# Exploring a minibinder for a bacterial dUTPase

The target is a bacterial deoxyuridine 5'-triphosphate nucleotidohydrolase (dUTPase).

Target sequence: MDLEVLIIAQDGFEPIYAKPGDAGCDLRSTNELVIPAGERMLVHTGLKLAMPDGYVGLVHPRSGLAAKHGITVLNSPGTVDAGYRGEIMVTLLNTSAEDFHIEVGDRIAQLLFQKVERARFIAVNELPESSRGESGFGSSGRS

Starting minibinder sequence: DEDLTFEEAQREHQYLAEQILRALEASGYRDPLLQRVYRIFRQAAALGEEYYYRQYVKYGRRFLARWRAR

Backbone model:
Amino acid sequence: MDLEVLIIAQDGFEPIYAKPGDAGCDLRSTNELVIPAGERMLVHTGLKLAMPDGYVGLVHPRSGLAAKHGITVLNSPGTVDAGYRGEIMVTLLNTSAEDFHIEVGDRIAQLLFQKVERARFIAVNELPESSRGESGFGSSGRS
Amino acid sequence: DEDLTFEEAQREHQYLAEQILRALEASGYRDPLLQRVYRIFRQAAALGEEYYYRQYVKYGRRFLARWRAR
């Protein structure tokens, strides 16, 4: 069954899954903006939401903006806690040498929802043995 | 200036918006880039958020320096 998420959104700015099977829904800018070359900019989406406990919202860059224009989400994935009721804001980073202009309604990021666990930490003086041990990348063979 | 107070950033933002407007007027209100940059400054002022004042003071200074050097 689908996850039920309550939203408050400006008309025309509701998050939408553009195609069947898309993992993320579109986030749109409510403002016209410029992101200067090499700078970051905070972007309003006009979206507030309430997801059930045990879930997290993740704000990811759009692949097209990254590939074509060097635009990413600075703190990707932007983490939205289940209890957060404020506006979802997106921090975009322009890694290119050109200023990047955003129009009102442009899709500037995507939002994914996932189940997430809250750990209970048990402090110990020694960890159990494992086949990986303290071995790092590449020690277990071909990845 | 990175050390500006909120009130100083607001005043500098307004000053830069006025300079952009003067450049737009000199173009006969026809330059599309100046039109867009002026709209962005007006929108930032309408939002009234300290973050945007500071970011657009930085941008506005750089933009005008480049524009006048053309």
């Amino acid at each position: 069954m689908d996850l039920e998420v309550l939203i408050i959104a400006q008309d025309g700015f509701e998050p939408i899954y553009a195609k069947p099977g898309d993992a993320g829904c579109d986030l749109r800018s409510t403002n016209e903006l410029v992101i200067p070359a090499g700078e970051r900019m905070l972007v309003h989406t006009g979206l507030k939401l309430a997801m059930p406990d045990g879930y997290v919202g993740l704000v990811h860059p759009r692949s097209g903006l990254a590939a074509k224009h060097g635009i990413t989400v600075l703190n990707s994935p932007g983490t939205v806690d289940a209890g957060y009721r404020g506006e979802i804001m997106v921090t975009l980073l322009n890694t290119s040498a050109e200023d990047f202009h955003i129009e009102v309604g442009d899709r500037i990021a995507q939002l994914l929802f996932q189940k997430v666990e809250r750990a209970r930490f048990i402090a110990v003086n020694e960890l159990p043995e494992s086949s990986r041990g303290e071995s790092g990348f590449g020690s277990s063979g071909r990845s | 200036d990175e050390d500006l107070t909120f009130e100083e950033a607001q005043r500098e933002h307004q000053y830069l918006a006025e300079q952009i407007l003067r450049a737009l007027e000199a173009s006969g209100y026809r330059d599309p880039l100046l039109q867009r940059v002026y709209r962005i400054f007006r929108q930032a002022a309408a939002l009234g958020e300290e973050y945007y004042y500071r970011q657009y003071v930085k941008y506005g200074r750089r933009f005008l320096a480049r524009w006048r050097a053309r």

All structures and outcomes here are computed predictions, plausible but untested by experiment.

## Step 1: Arg36→Glu + Lys58→Tyr

Q: What happens when the starting binder, our first template, receives Arg36→Glu + Lys58→Tyr?

A: Predicted affinity is much lower, and the template stays. In the binder's second helix, Arg36 forms salt bridges with target Glu32 and Glu103 and a hydrogen bond with target His101. In its third helix, Lys58 pairs with target Glu39. The variant has no reliable binding pose. Removing two positive charges and putting a negative one beside acidic residues is the likely cause, though the two substitutions cannot be judged separately.

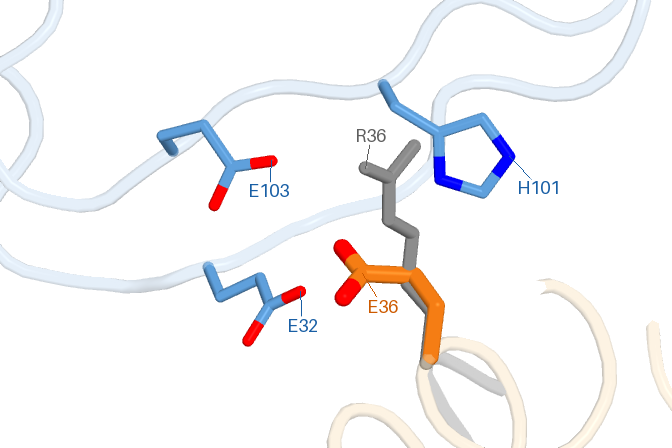
Arg36→Glu overlaid on the template's pose, with the old side chain in gray, the new one in orange, and target Glu32, His101 and Glu103 in blue. Each close-up shows one of several predicted models, with close polar atoms joined by dashes; some don't hold up in repeat predictions, and the text doesn't count them.

## Step 2: Gln43→Phe

Q: How does Gln43→Phe, in the binder's second helix, fare?

A: It comes out behind in the prediction and is dropped. Gln43 rests against target Asn31 and forms hydrogen bonds with it and with the backbone of target Glu32. Phenylalanine lies against Glu32, but its ring cannot make those bonds, which probably explains the loss.

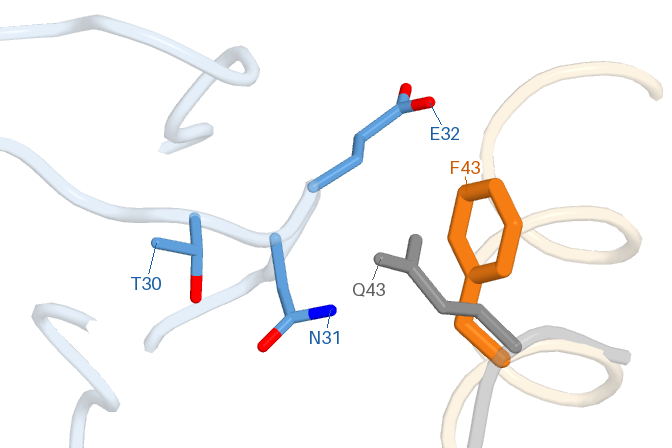
Gln43→Phe beside target Thr30, Asn31 and Glu32.

## Step 3: Arg36→His + Tyr51→Arg

Q: What is the effect of Arg36→His + Tyr51→Arg?

A: The pair is predicted to be strongly deleterious and is not kept. In the template, Arg36 reaches target Glu32 and Glu103, while Tyr51, in the third helix, covers target Met41 and Leu42. The variant cannot be placed with confidence. Histidine is shorter than arginine and mostly uncharged, and arginine lacks tyrosine's ring, so either substitution could be responsible.

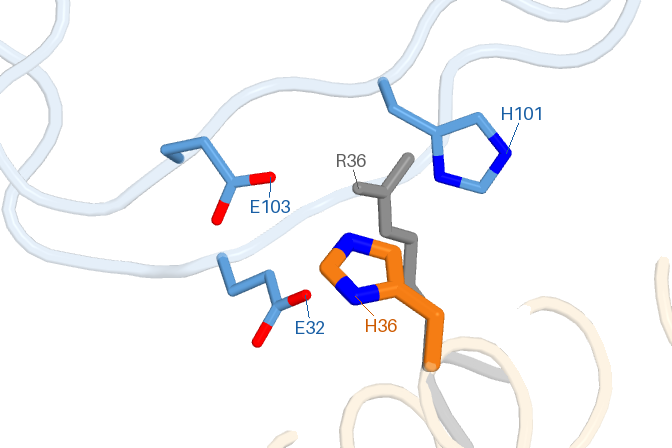
Arg36→His overlaid on the template's pose, near target Glu32, His101 and Glu103.

## Step 4: Leu47→Phe

Q: What does Leu47→Phe do in the binder's second helix?

A: The variant is expected to be a weaker binder, so the template is unchanged. Leu47 only grazes target Asn31, yet with phenylalanine the binding pose becomes uncertain. A rigid ring may fit poorly here, but the contacts do not establish why.

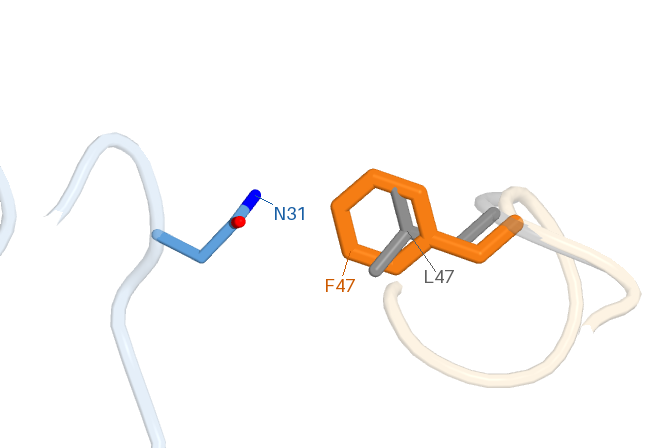
Leu47→Phe next to target Asn31.

## Step 5: Leu47→Met + Gln55→Arg

Q: How does Leu47→Met + Gln55→Arg compare with the template?

A: It comes out ahead in the prediction and becomes the new template. Flexible Met47 settles against target Asn31, which leucine hardly reached. In the binder's third helix, Arg55 keeps glutamine's hydrogen bond to the backbone of target Arg40 and its contact with target Met41. It also adds a salt bridge to target Glu39, which may outweigh the nearby positive charge of Arg40. Either substitution, or both, could account for the gain.

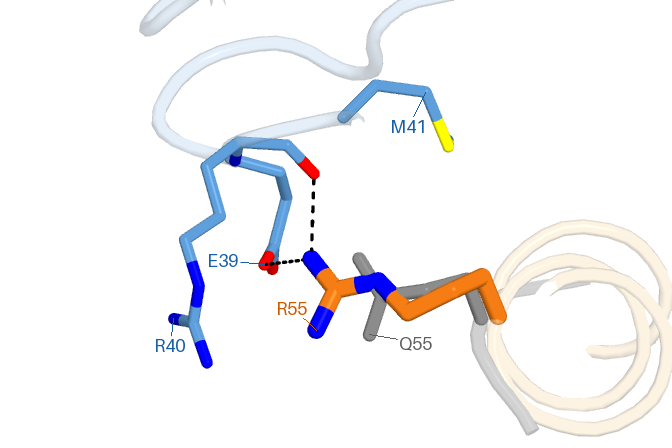
Gln55→Arg with target Glu39, Arg40 and Met41.

## Step 6: Gln14→Ala

Q: What follows from Gln14→Ala, in the binder's first helix?

A: The substitution is predicted to be neutral, and the template keeps Gln14. Neither side chain makes a lasting contact with the target, consistent with a position outside the interface.

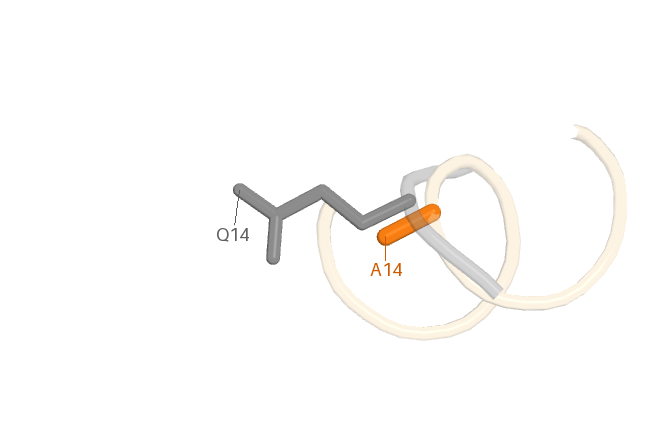
Gln14→Ala, with no target residue close enough to show.

## Step 7: Arg36→Gln + Glu49→Val

Q: Where does Arg36→Gln + Glu49→Val leave the design?

A: It falls far behind in the prediction, and both substitutions are discarded. In the current template, Arg36 lies against target His101 and pairs with target Glu103, while Glu49, in a binder loop, hydrogen-bonds to target His44. No dependable pose emerges for the variant. Glutamine cannot form a salt bridge and valine's side chain cannot hydrogen-bond, so both sites may suffer.

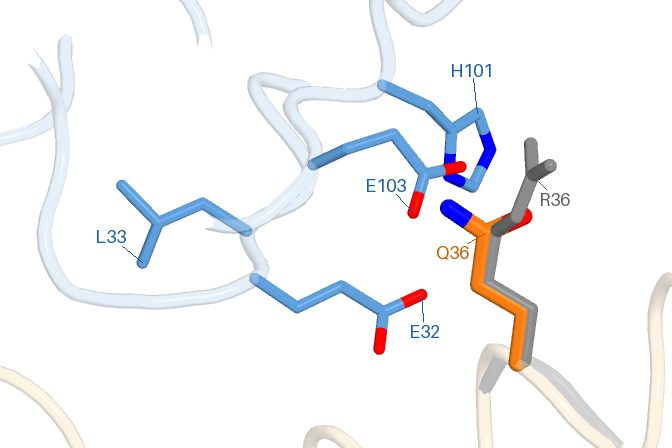
Arg36→Gln overlaid on the template's pose, near target Glu32, Leu33, His101 and Glu103.

## Step 8: Leu33→Tyr + Ile40→Phe

Q: What if the binder's second helix takes two aromatic residues, through Leu33→Tyr + Ile40→Phe?

A: A much weaker binder is expected, and the template stands. Binder Leu33 only brushes target His101, but binder Ile40 nestles against target Glu32, Leu33 and Val34. The larger rings may crowd this area, although the variant's pose is too uncertain to confirm that or to single out either substitution.

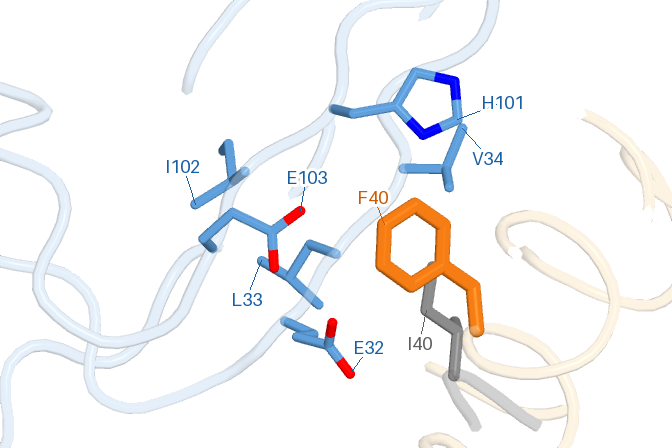
Ile40→Phe among target Glu32, Leu33, Val34, His101, Ile102 and Glu103.

## Step 9: Tyr53→Leu

Q: What comes of Tyr53→Leu, in the binder's third helix?

A: Predicted affinity is higher, and Leu53 joins the template. Neither residue touches the target consistently, so the contacts do not explain the gain. Leucine favors helices and might steady the one that presents the neighboring binding residues.

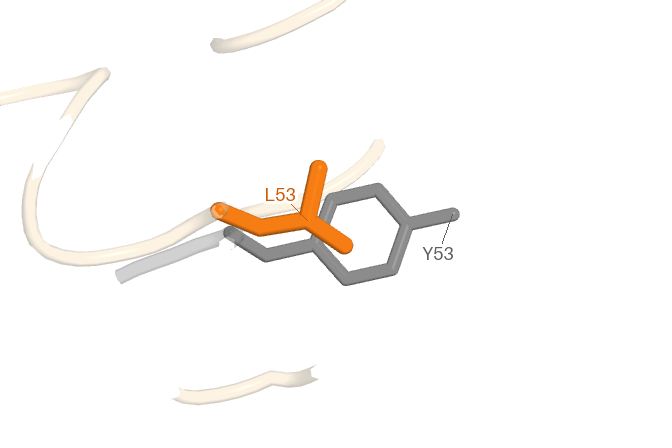
Tyr53→Leu, with no target residue near enough to draw.

## Step 10: Tyr52→Trp

Q: How does the binder respond to Tyr52→Trp, one position earlier?

A: The substitution is predicted to be beneficial and is carried forward. Tyr52 sits against target Met41, Leu42 and His44 and hydrogen-bonds to the Leu42 backbone. Tryptophan keeps that bond and lies against target Asn31, Leu33, Met41 and His44. Its larger ring system probably covers the patch more fully while still offering a hydrogen-bond donor.

Other binder residues shift too. Gln43 gains a hydrogen bond to target Asn31, and Lys58 gains packing against target Glu39. Tyr51 picks up contact with target Met41 but loses a hydrogen bond to the target's Leu42 backbone.

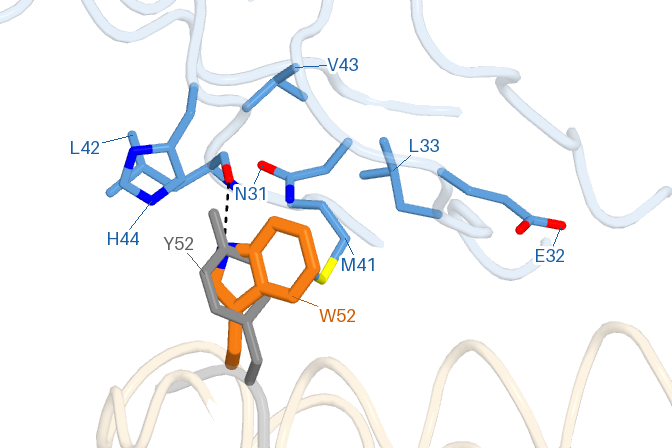
Tyr52→Trp with target residues including Asn31, Leu33, Met41, Leu42 and His44.

## Step 11: Glu49→Gln

Q: What does Glu49→Gln, which trades an acid for an amide in the binder's loop, do?

A: It lowers predicted affinity sharply, so Glu49 remains. Both side chains hydrogen-bond to target His44, leaving the drop unexplained by contacts alone. A charged carboxylate may be the better partner for this histidine.

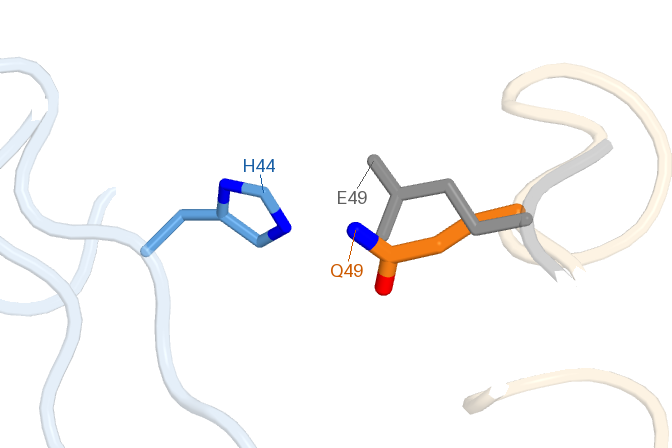
Glu49→Gln beside target His44.

## Step 12: Arg55→Ser

Q: How does Arg55→Ser turn out?

A: The variant comes out far behind in the prediction and is set aside. Binder Arg55 forms a salt bridge with target Glu39 and lies along target Arg40 and Met41. Serine scarcely reaches the latter two and has no charge to offer Glu39. Relief from repulsion by Arg40 apparently does not make up for those losses.

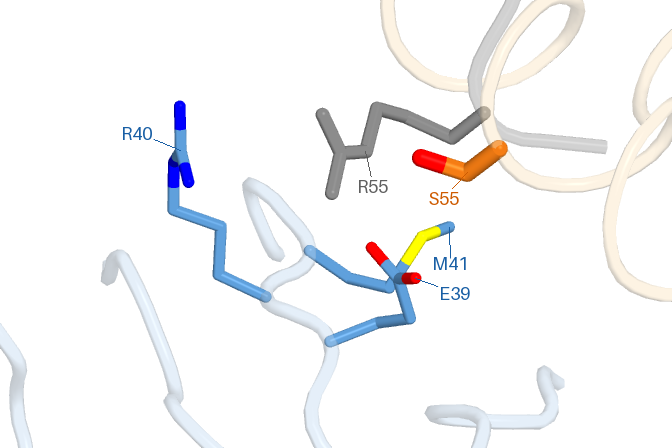
Arg55→Ser opposite target Glu39, Arg40 and Met41.

## Step 13: Arg55→Glu

Q: What about reversing the charge with Arg55→Glu?

A: This is predicted to be highly deleterious, and the template keeps arginine. Glu55 forms a salt bridge with target Arg40 and still touches target Met41, but it sits near the like charge of target Glu39. Meanwhile, binder Lys58 loses its salt bridge and packing with Glu39 and ends up close to positive Arg40. Of these two target charges, Glu39 appears to be the more valuable partner.

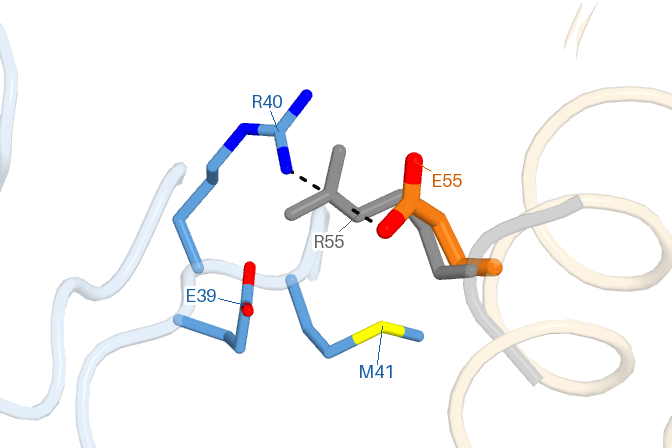
Arg55→Glu with target Glu39, Arg40 and Met41.

## Step 14: Leu33→Trp + Gln43→His

Q: What is the result of Leu33→Trp + Gln43→His in the binder?

A: Predicted affinity is far lower, and neither substitution is adopted. Binder Leu33 makes only glancing contact with target His101, whereas Gln43 hydrogen-bonds to target Asn31 and the Glu32 backbone. The variant has no trustworthy pose. Disrupting those bonds would fit step 2, but the bulky tryptophan could also contribute.

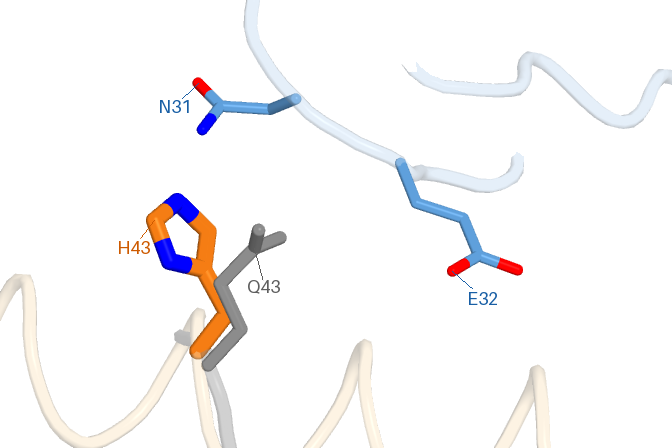
Gln43→His near target Asn31 and Glu32.

## Step 15: Lys58→Met

Q: How does Lys58→Met affect the binder?

A: It is expected to give a weaker binder, so Lys58 stays. Lysine lies against target Glu39 and forms a salt bridge with it. Methionine is similarly long but neutral, and it makes no persistent target contact, suggesting that charge holds this side chain at the interface.

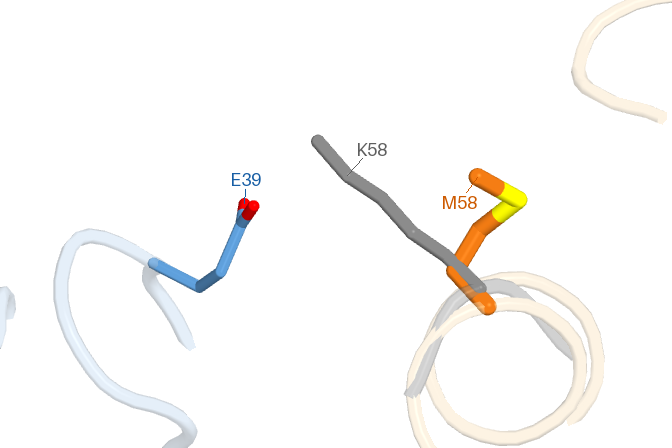
Lys58→Met beside target Glu39.

## Step 16: Arg36→Tyr

Q: What happens with Arg36→Tyr?

A: The design lands far behind in the prediction, leaving the template as it is. Tyrosine rests on target Glu32 and His101 and hydrogen-bonds to the backbones of target Leu33 and Ile102. However, arginine's salt bridge to target Glu103 and hydrogen bond to His101 disappear, and binder Ile40 loses its packing against target Leu33. The new contacts seem a poor exchange, and this lone substitution suggests that losing Arg36 also mattered in steps 1, 3 and 7.

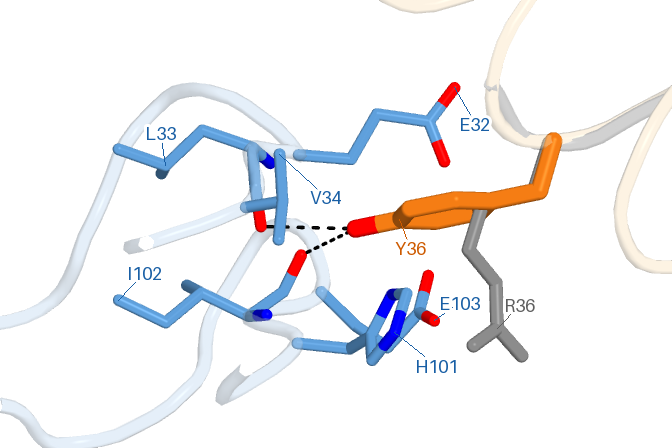
Arg36→Tyr among target Glu32, Leu33, Val34, His101, Ile102 and Glu103.

## Step 17: Leu53→Tyr

Q: What does restoring the original residue with Leu53→Tyr do, now that the binder has Trp52?

A: The reversal is predicted to be strongly deleterious, and Leu53 is retained. Again, neither side chain has a stable target contact to explain the result. Together with step 9, this points to an indirect effect, perhaps on the binder's own fold.

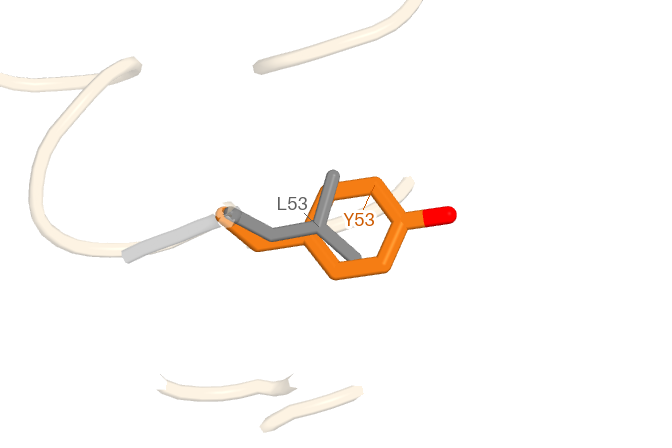
Leu53→Tyr, with no target residue close enough to appear.

## Step 18: Arg55→Trp

Q: How does Arg55→Trp compare?

A: The variant is expected to be a much weaker binder and is not taken up. Its position on the target is uncertain. Tryptophan cannot reproduce arginine's salt bridge with target Glu39, and its rigid rings may fit poorly along target Arg40 and Met41.

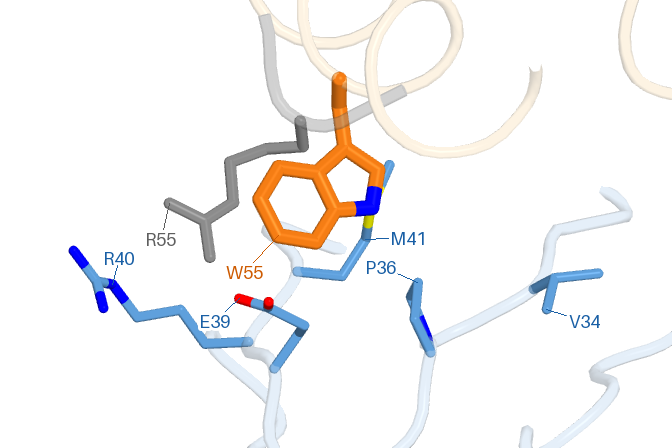
Arg55→Trp near target Val34, Pro36, Glu39, Arg40 and Met41.

## What this target wants from a binder

The best design is the template from step 10. It carries Leu47→Met + Tyr52→Trp + Tyr53→Leu + Gln55→Arg, has a confidently modelled interface, and comes out far ahead of the start in the prediction.

Final sequence: DEDLTFEEAQREHQYLAEQILRALEASGYRDPLLQRVYRIFRQAAAMGEEYWLRRYVKYGRRFLARWRAR

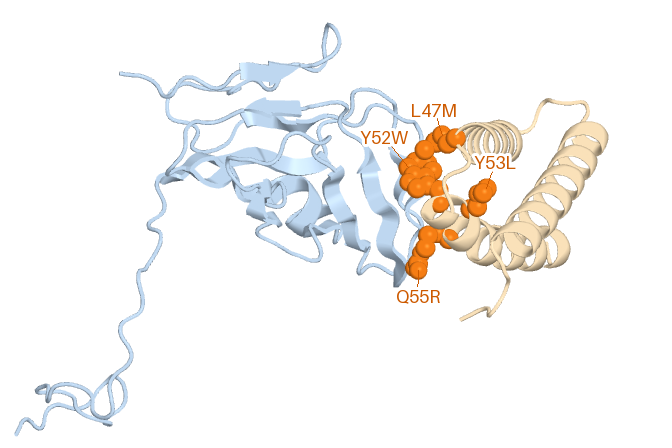
The final complex, with the target in pale blue, the binder in pale orange, and side chains that differ from the start as orange spheres.

The predictions favor hydrophobic and aromatic side chains over the target's strand residues Leu33, Val34, Met41 and Leu42. Binder Ile40, Tyr51, Trp52, Tyr56 and Tyr59 provide this cover, with tryptophan preferred to tyrosine at position 52. Tyr56 and Tyr59 are never varied, so their role rests on modelled contacts alone.

Around that patch, the predictions favor long, positive side chains facing the target's acids: binder Arg36 for target Glu103, and binder Arg55 and Lys58 for target Glu39. Binder Arg39, Arg62 and Arg66, also unvaried, extend the pattern to target Glu32 and Asp99. The polar contacts appear selective too, with binder Gln43 favored at target Asn31 and binder Glu49 at target His44. Leucine is preferred to tyrosine at binder position 53, even without steady target contact.

The predictions argue against removing the binder's charges at positions 36, 49, 55 and 58, and against phenylalanine at 43 or 47. They also disfavor aromatic residues at 33 and 40, though that evidence comes only from paired substitutions.